User: The target is FAD assembly factor SdhE from Paracoccaceae.

Target sequence: MRSWRRGTKEMDLILGPFSDTRLTALASDALDLYERLLDENDQDLYLWFSGQAASPPQYTDLISVIGTANH

Starting binder: SMSREEIEREIREVIEFLREKGFSKHAEALERMFEKALEEELSKEELEELLNNFRRFAEVIVRIKEKIEKAENNQ

Computed backbone of the complex, before any changes:
């Protein structure tokens, strides 16, 4: 689940409308994983986002969220 | 420390920045979150946390786009 701390009720209220999988990525744990994705090899990122190679499974949802944002 | 009005202004600026960068779908989603936060009358501190999360999100997706474009150009 999300690693919410103080204000978890408020974050649930704010994040609740984002129950579709793309928008739940705004939870703090998901943002940490997004930031780790930035450390991956640029060519690998290109292949994953273009669909030419399968990404590691932990990134699949995050790549979907980012890809749909930037047509 | 920032006033509530300053925090709200900064949130709107993050949303507009995303729109200008072509992330209209995500900008709309963040706008809905912000509107709901105002309707629920979240505290100044809660809005500040929202701003921080919006900034982190915006930075990540912009930087990912830049890295992909760089890699594409090296094809």
């Amino acid at each position: 689940m999300r690693s919410w701390r103080r204000g978890t009720k408020e974050m649930d209220l704010i994040l609740g409308p984002f129950s579709d999988t793309r928008l739940t990525a705004l939870a703090s744990d998901a943002l940490d994983l997004y930031e780790r994705l930035l450390d991956e090899n640029d060519q690998d990122l290109y292949l994953w986002f273009s669909g030419q190679a399968a990404s590691p499974p932990q990134y699949t949802d995050l790549i979907s969220v980012i890809g749909t944002a930037n047509h | 420390s920032m006033s509530r009005e300053e925090i709200e202004r900064e949130i709107r600026e993050v949303i507009e920045f995303l729109r200008e960068k072509g992330f209209s779908k995500h900008a709309e989603a963040l706008e809905r979150m912000f509107e709901k936060a105002l309707e629920e009358e979240l505290s100044k501190e809660e809005l500040e946390e929202l701003l921080n999360n919006f900034r982190r999100f915006a930075e990540v997706i912009v930087r990912i786009k830049e890295k992909i474009e760089k890699a594409e150009n090296n094809q």

All structures and effects on binding here are computed rather than measured, with each outcome reflecting how a structure prediction model rates the interface.

The first step combines R56F, K65E and K67E in the binder's third helix. What happens?

Model: Predicted affinity decreases, so the starting design remains the current lead. Binder Arg56 forms salt bridges with target Asp32 and Glu35, and binder Lys67 with target Asp42, while Lys65 has no steady partner. Losing positive charge opposite these acidic residues is a plausible cause, but the variant cannot be placed reliably and the mutations are not separated.

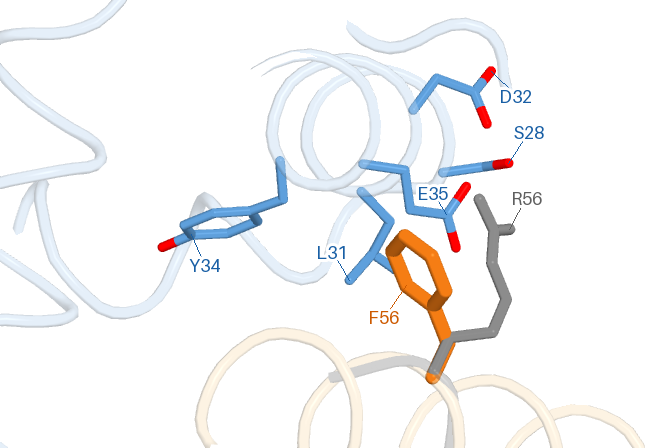
R56F overlaid on the earlier pose near target Leu31, Asp32 and Glu35, with the old side chain gray, the new one orange and target residues blue. Here and below, any dashes link polar atoms that lie close in one sampled model; a bond that most other predictions lack is treated as absent in the text.

User: What about F23L and L42Y in the loops, with I68V in helix 3?

Model: This also lowers predicted affinity and is dropped. In the current lead, Phe23 grazes target Ala69 and Asn70, Leu42 makes no lasting contact, and Ile68 rests against target Tyr46 and Phe49. The variant has no dependable pose, so the cause stays open.

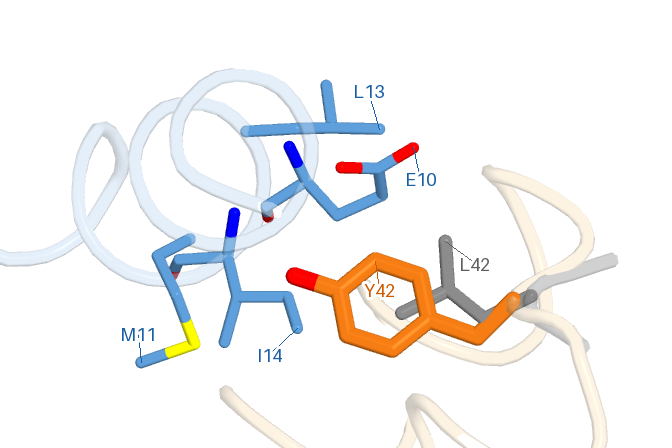
L42Y overlaid on the earlier pose, with target Glu10, Met11, Leu13 and Ile14.

User: And S24Y alone, in helix 2?

Model: Predicted affinity decreases again, and serine stays. Binder Ser24 has no steady contact with the target, and the tyrosine variant's placement is uncertain, so contacts do not explain the loss.

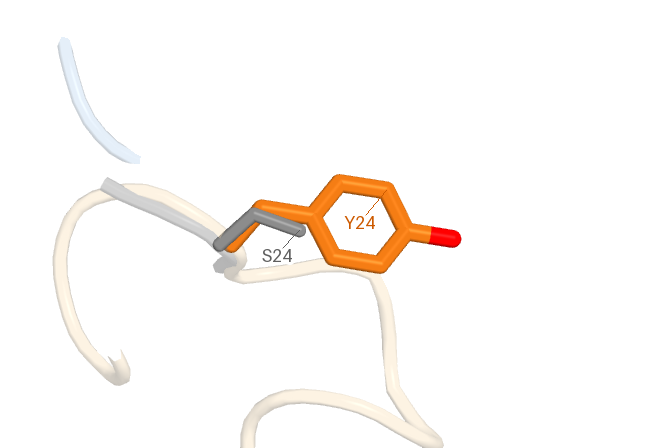
S24Y overlaid on the earlier pose, with no target residue near enough to show.

User: What comes of M33Y in helix 2, with I61A and A71V in helix 3?

Model: Predicted affinity increases, making this the current lead. Binder Met33 touches target Leu26, whereas Tyr33, in a shifted pose, lies against target Trp4, Leu15 and Phe18 and hydrogen-bonds to the backbone of Leu15 and Gly16. Binder Val71 adds target Gln43 to alanine's contacts with Asp42 and Tyr46, while position 61 only brushes target Ile66 either way. Tyrosine's ring and hydroxyl may help, but no single mutation can take the credit.

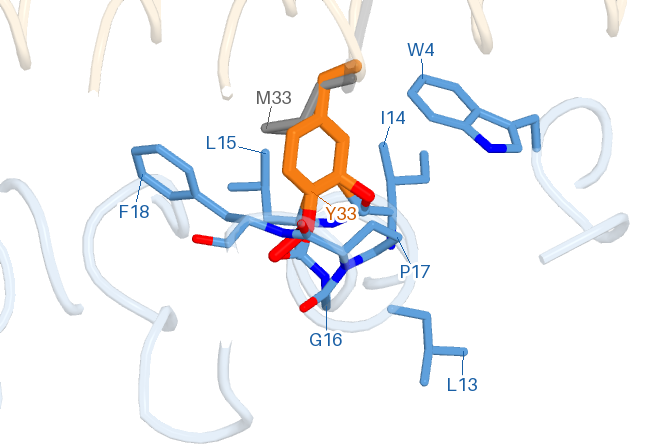
M33Y with target Trp4, Leu15, Gly16 and Phe18.

User: How does H26L in helix 2 fare?

Model: It raises predicted affinity and is carried forward. Binder His26 hydrogen-bonds to the backbone of target Val65 and touches Ile66; Leu26 sits against Val65 instead. The pose moves again, bringing binder Phe23, Lys25 and Phe57 onto target Ile66, Val65 and Tyr34, respectively. A nonpolar side chain probably suits this hydrophobic patch better than histidine.

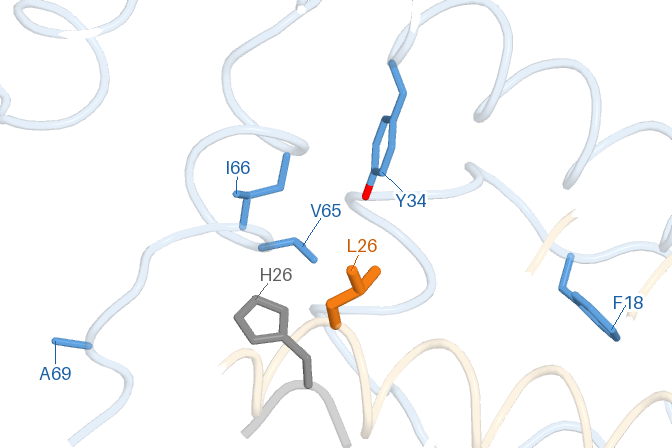
H26L with target Tyr34, Val65 and Ile66.

User: What does I68M do in helix 3?

Model: Predicted affinity decreases, so isoleucine is retained. Binder Ile68 contacts target Tyr46 and Phe49, and methionine keeps both while also reaching Leu45. The wider reach brings no benefit, perhaps because a flexible chain costs more to hold in place.

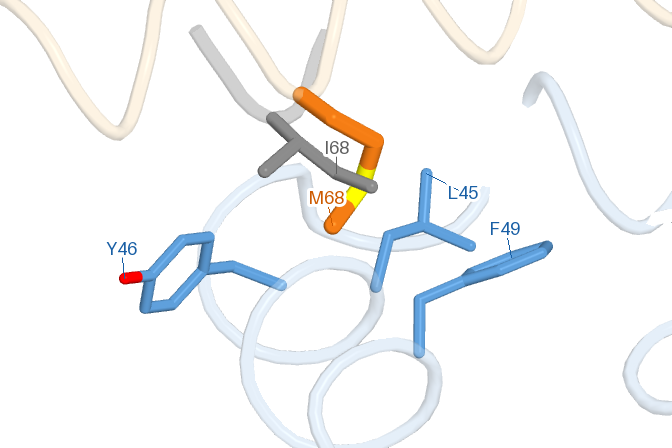
I68M with target Leu45, Tyr46 and Phe49.

User: And V71L, a turn farther along?

Model: Here too predicted affinity falls, and valine stays. Both side chains meet target Asp42 and Tyr46, and binder Lys36 even gains a contact with target Leu23. The longer leucine may fit less comfortably, but the contacts show no clear cause.

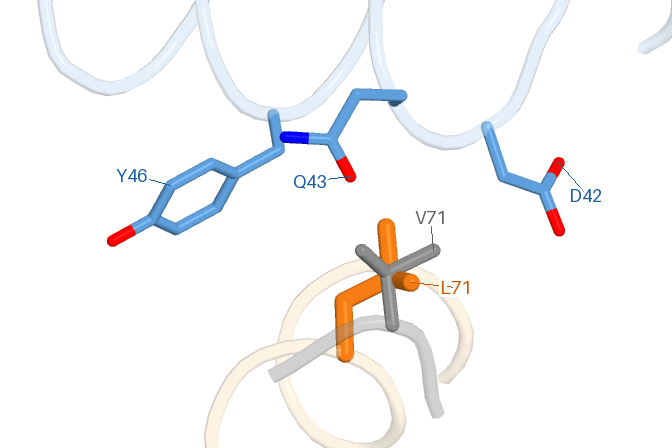
V71L with target Asp42, Gln43 and Tyr46.

User: What about K25M in helix 2?

Model: Predicted affinity is about the same, so the current lead stands. Although the pose shifts, methionine leans on target Val65 as lysine does. That suggests the contact relies on the nonpolar length of the side chain more than on its charge.

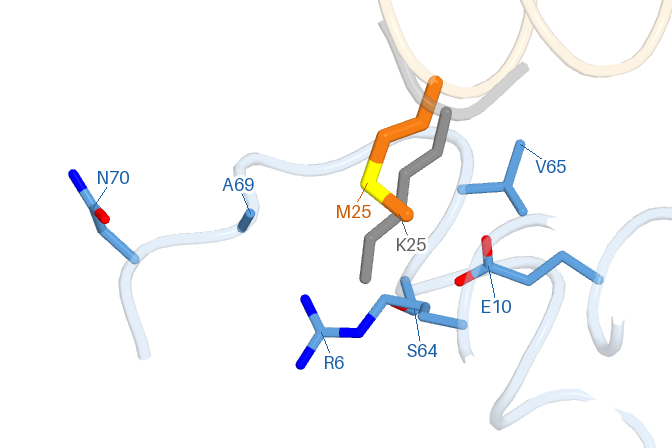
K25M with nearby target residues, including Ser64, Val65 and Ala69.

User: Does the neighboring S24A change anything?

Model: It leaves predicted affinity essentially unchanged and is not adopted. Neither serine nor alanine engages the target steadily. Given the earlier tyrosine result, this binder position may tolerate small residues better than bulky ones.

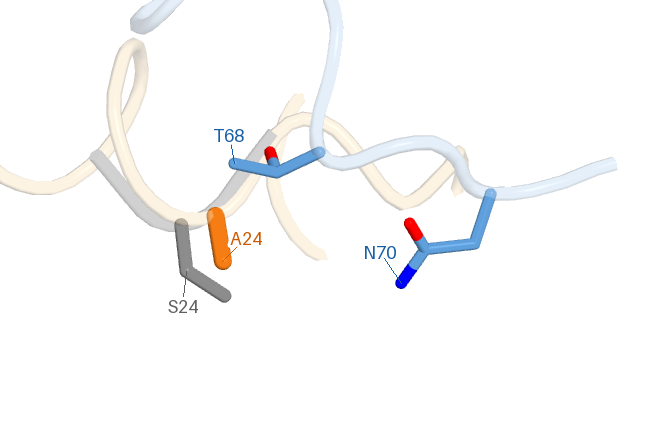
S24A with target Thr68 and Asn70.

User: What happens with N53I and F57L together in helix 3?

Model: Predicted affinity increases greatly, and the pair joins the current lead. Binder Asn53 touches only target Leu31, while Ile53 covers Ala27, Ser28 and Leu31. Binder Leu57 keeps phenylalanine's contacts with target Leu31 and Tyr34 but gives up Ala30. As the pose shifts, binder Lys67 gains a hydrogen bond to the backbone of target Leu38. Replacing a polar amide with a hydrocarbon plausibly suits this largely nonpolar surface, though neither mutation is tested alone.

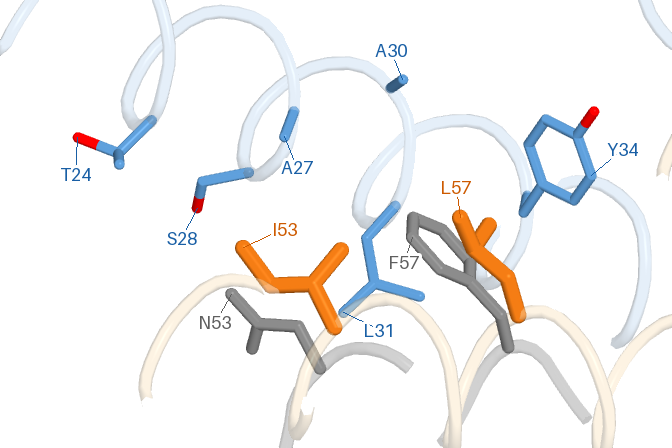
N53I and F57L with target Ala27, Ser28, Ala30, Leu31 and Tyr34.

User: What if position 57 changes again, with L57M?

Model: There is a further increase in predicted affinity, and methionine is kept. Binder Met57 holds leucine's contacts with target Leu31 and Tyr34 and recovers Ala30. Its unbranched chain may follow this surface more closely. Elsewhere, binder Glu46 meets target Thr24, although it also approaches the like-charged Asp20.

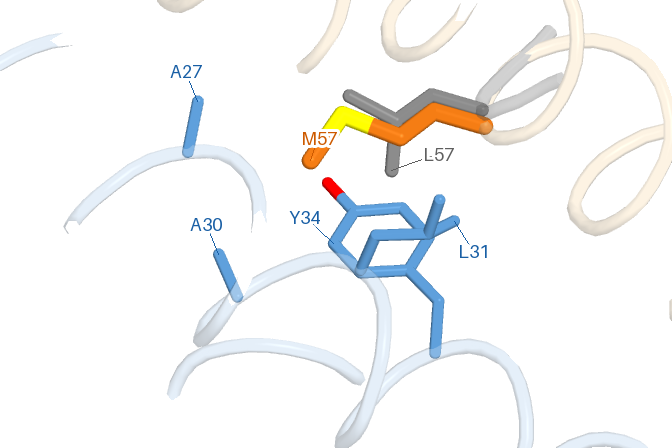
L57M with target Ala27, Ala30, Leu31 and Tyr34.

User: How about E20S in helix 1, L42Y in the loop and V60S in helix 3?

Model: Predicted affinity decreases sharply, and none is kept. Binder Val60 lies against target Tyr34 and Leu38, but serine reaches only Tyr34, and binder Lys67 also stops packing against Leu38. Binder Leu42, by now touching target Asp20 and Leu23, becomes a tyrosine that meets Arg22 and Leu23 in a shifted pose, hydrogen-bonding to the latter's backbone. Binder position 20 has no steady contact either way. Lost hydrophobic cover on Leu38 is a likely cause, though this step does not isolate it.

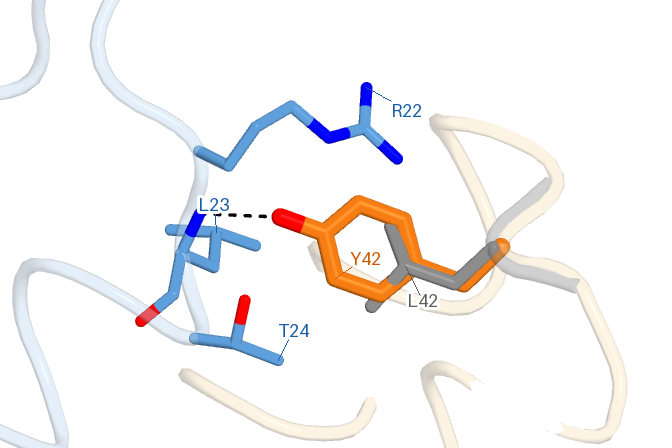
L42Y with target Arg22, Leu23 and Thr24, the old binder overlaid on the new pose.

User: What follows from L26F and Y33F in helix 2, plus R56E in helix 3?

Model: The combination decreases predicted affinity and is set aside. Binder Phe26 preserves leucine's contacts with target Tyr34 and Val65. Binder Tyr33 now hydrogen-bonds to the backbone of target Leu23 and Ala27; phenylalanine still packs there but lacks the hydroxyl for those bonds. R56E replaces a salt bridge to target Glu35 with neighboring negative charges. Either loss could matter.

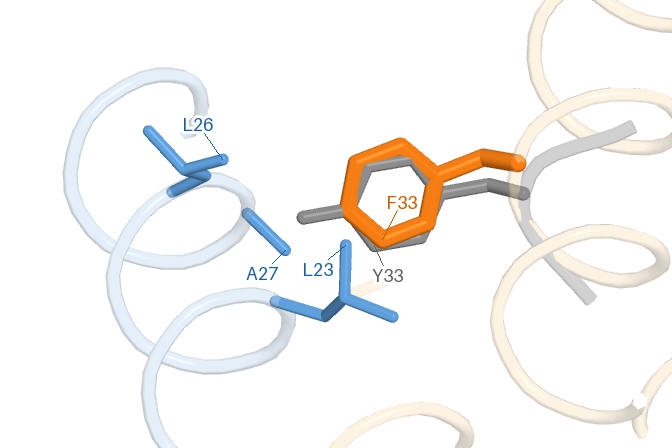
Y33F with target Leu23, Leu26 and Ala27.

User: And A29L and E31K in helix 2, with I68V in helix 3?

Model: Predicted affinity holds roughly level, so the current lead stays. Binder Leu29 skims target Tyr34 and Val65 where alanine has no steady contact, and position 31 remains unengaged. Binder Val68 keeps isoleucine's contacts with target Leu45, Tyr46 and Phe49. Binder Tyr33 loses its hydrogen bonds to the target backbone, hinting that they are dispensable, unless another change compensates.

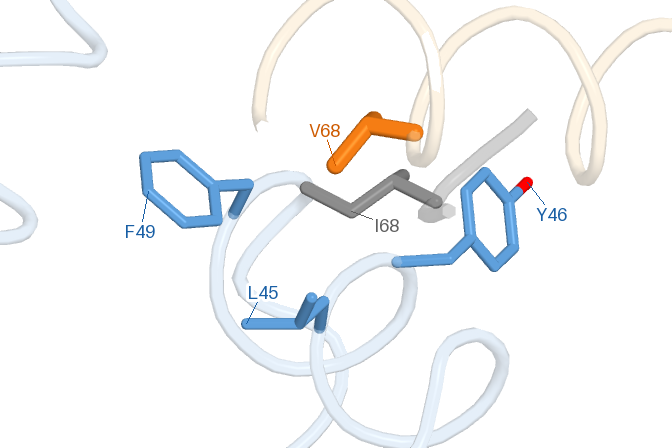
I68V with target Leu45, Tyr46 and Phe49.

User: What does L18A do in helix 1?

Model: No appreciable change in predicted affinity results, and leucine is retained. Neither side chain contacts the target steadily. Elsewhere, binder Lys25 gains a hydrogen bond to target Ser64, while binder Gln75 loses one to target Tyr46.

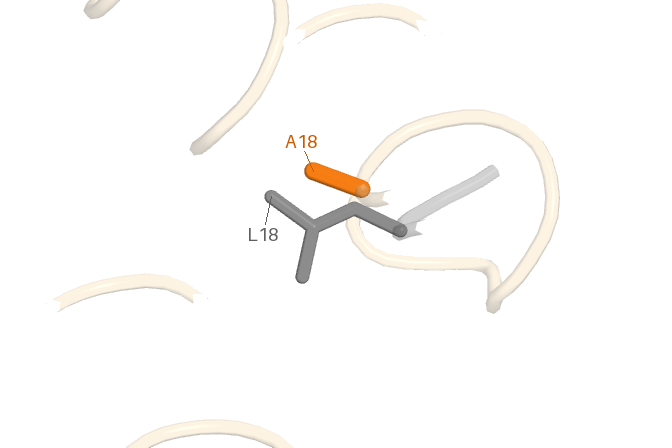
L18A, with no target residue near enough to show.

User: What about V60E in helix 3?

Model: It causes a large decrease in predicted affinity and is rejected. Glutamate still touches target Tyr34 and Leu38, as valine does, but puts a negative charge on that hydrophobic patch, close to target Glu35. Binder Lys67 also loses its hydrogen bond to the backbone of target Leu38. Charge burial and repulsion probably both contribute, and the earlier step containing V60S is consistent with a need for a nonpolar residue here.

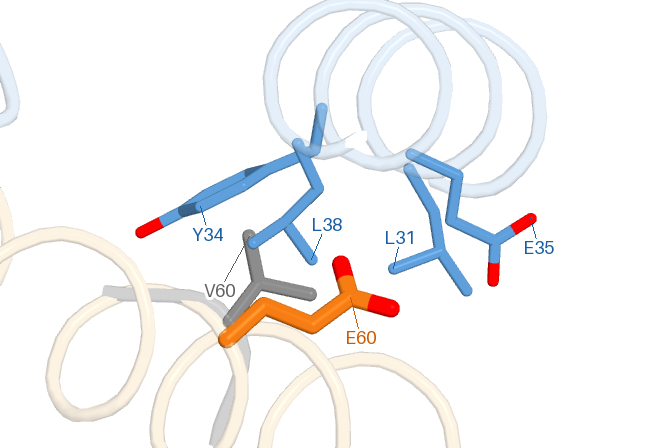
V60E with target Leu31, Tyr34, Glu35 and Leu38, the old binder overlaid on the new pose.

User: Which design is best overall?

Model: The one reached with L57M, whose predicted affinity is far above the start's and whose interface is modelled with confidence. Relative to the start, it carries H26L, M33Y, N53I, F57M, I61A and A71V.

Final binder: SMSREEIEREIREVIEFLREKGFSKLAEALERYFEKALEEELSKEELEELLNIFRRMAEVAVRIKEKIEKVENNQ

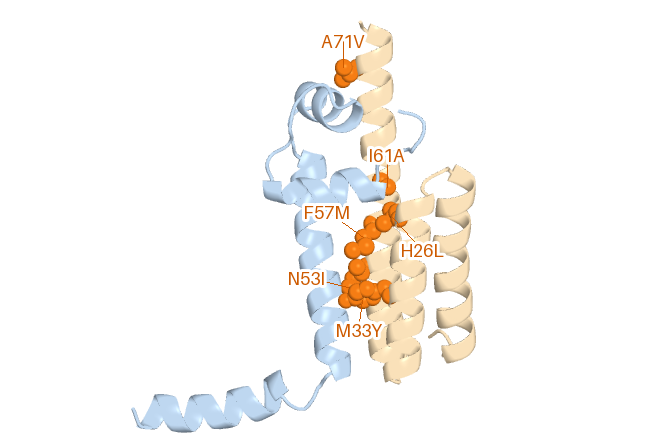
The final complex, with the target pale blue, the binder pale orange and side chains that differ from the start as orange spheres.

User: What does this target want from a binder?

Model: The predictions favor a nonpolar stripe along binder helix 3. Ile53 and Met57 cover the target surface from Ala27 to Tyr34, Val60 and Ile64 flank target Leu38, and Ile68 and Val71 meet target Tyr46. Positive residues border the stripe, with binder Arg56 pairing with target Glu35 and binder Lys67 with target Asp42. On helix 2, the favored design has a hydrophobic Leu26 against target Val65 and an aromatic Tyr33 against target Leu23 and Ala27.

The predictions argue most strongly against a negative charge at binder position 60, and probably against a small polar residue there. They also disfavor methionine at 68, leucine at 71 and tyrosine at 24. Removing the positive charges at 56 and 67 looks costly too, though that evidence comes only from combined mutations.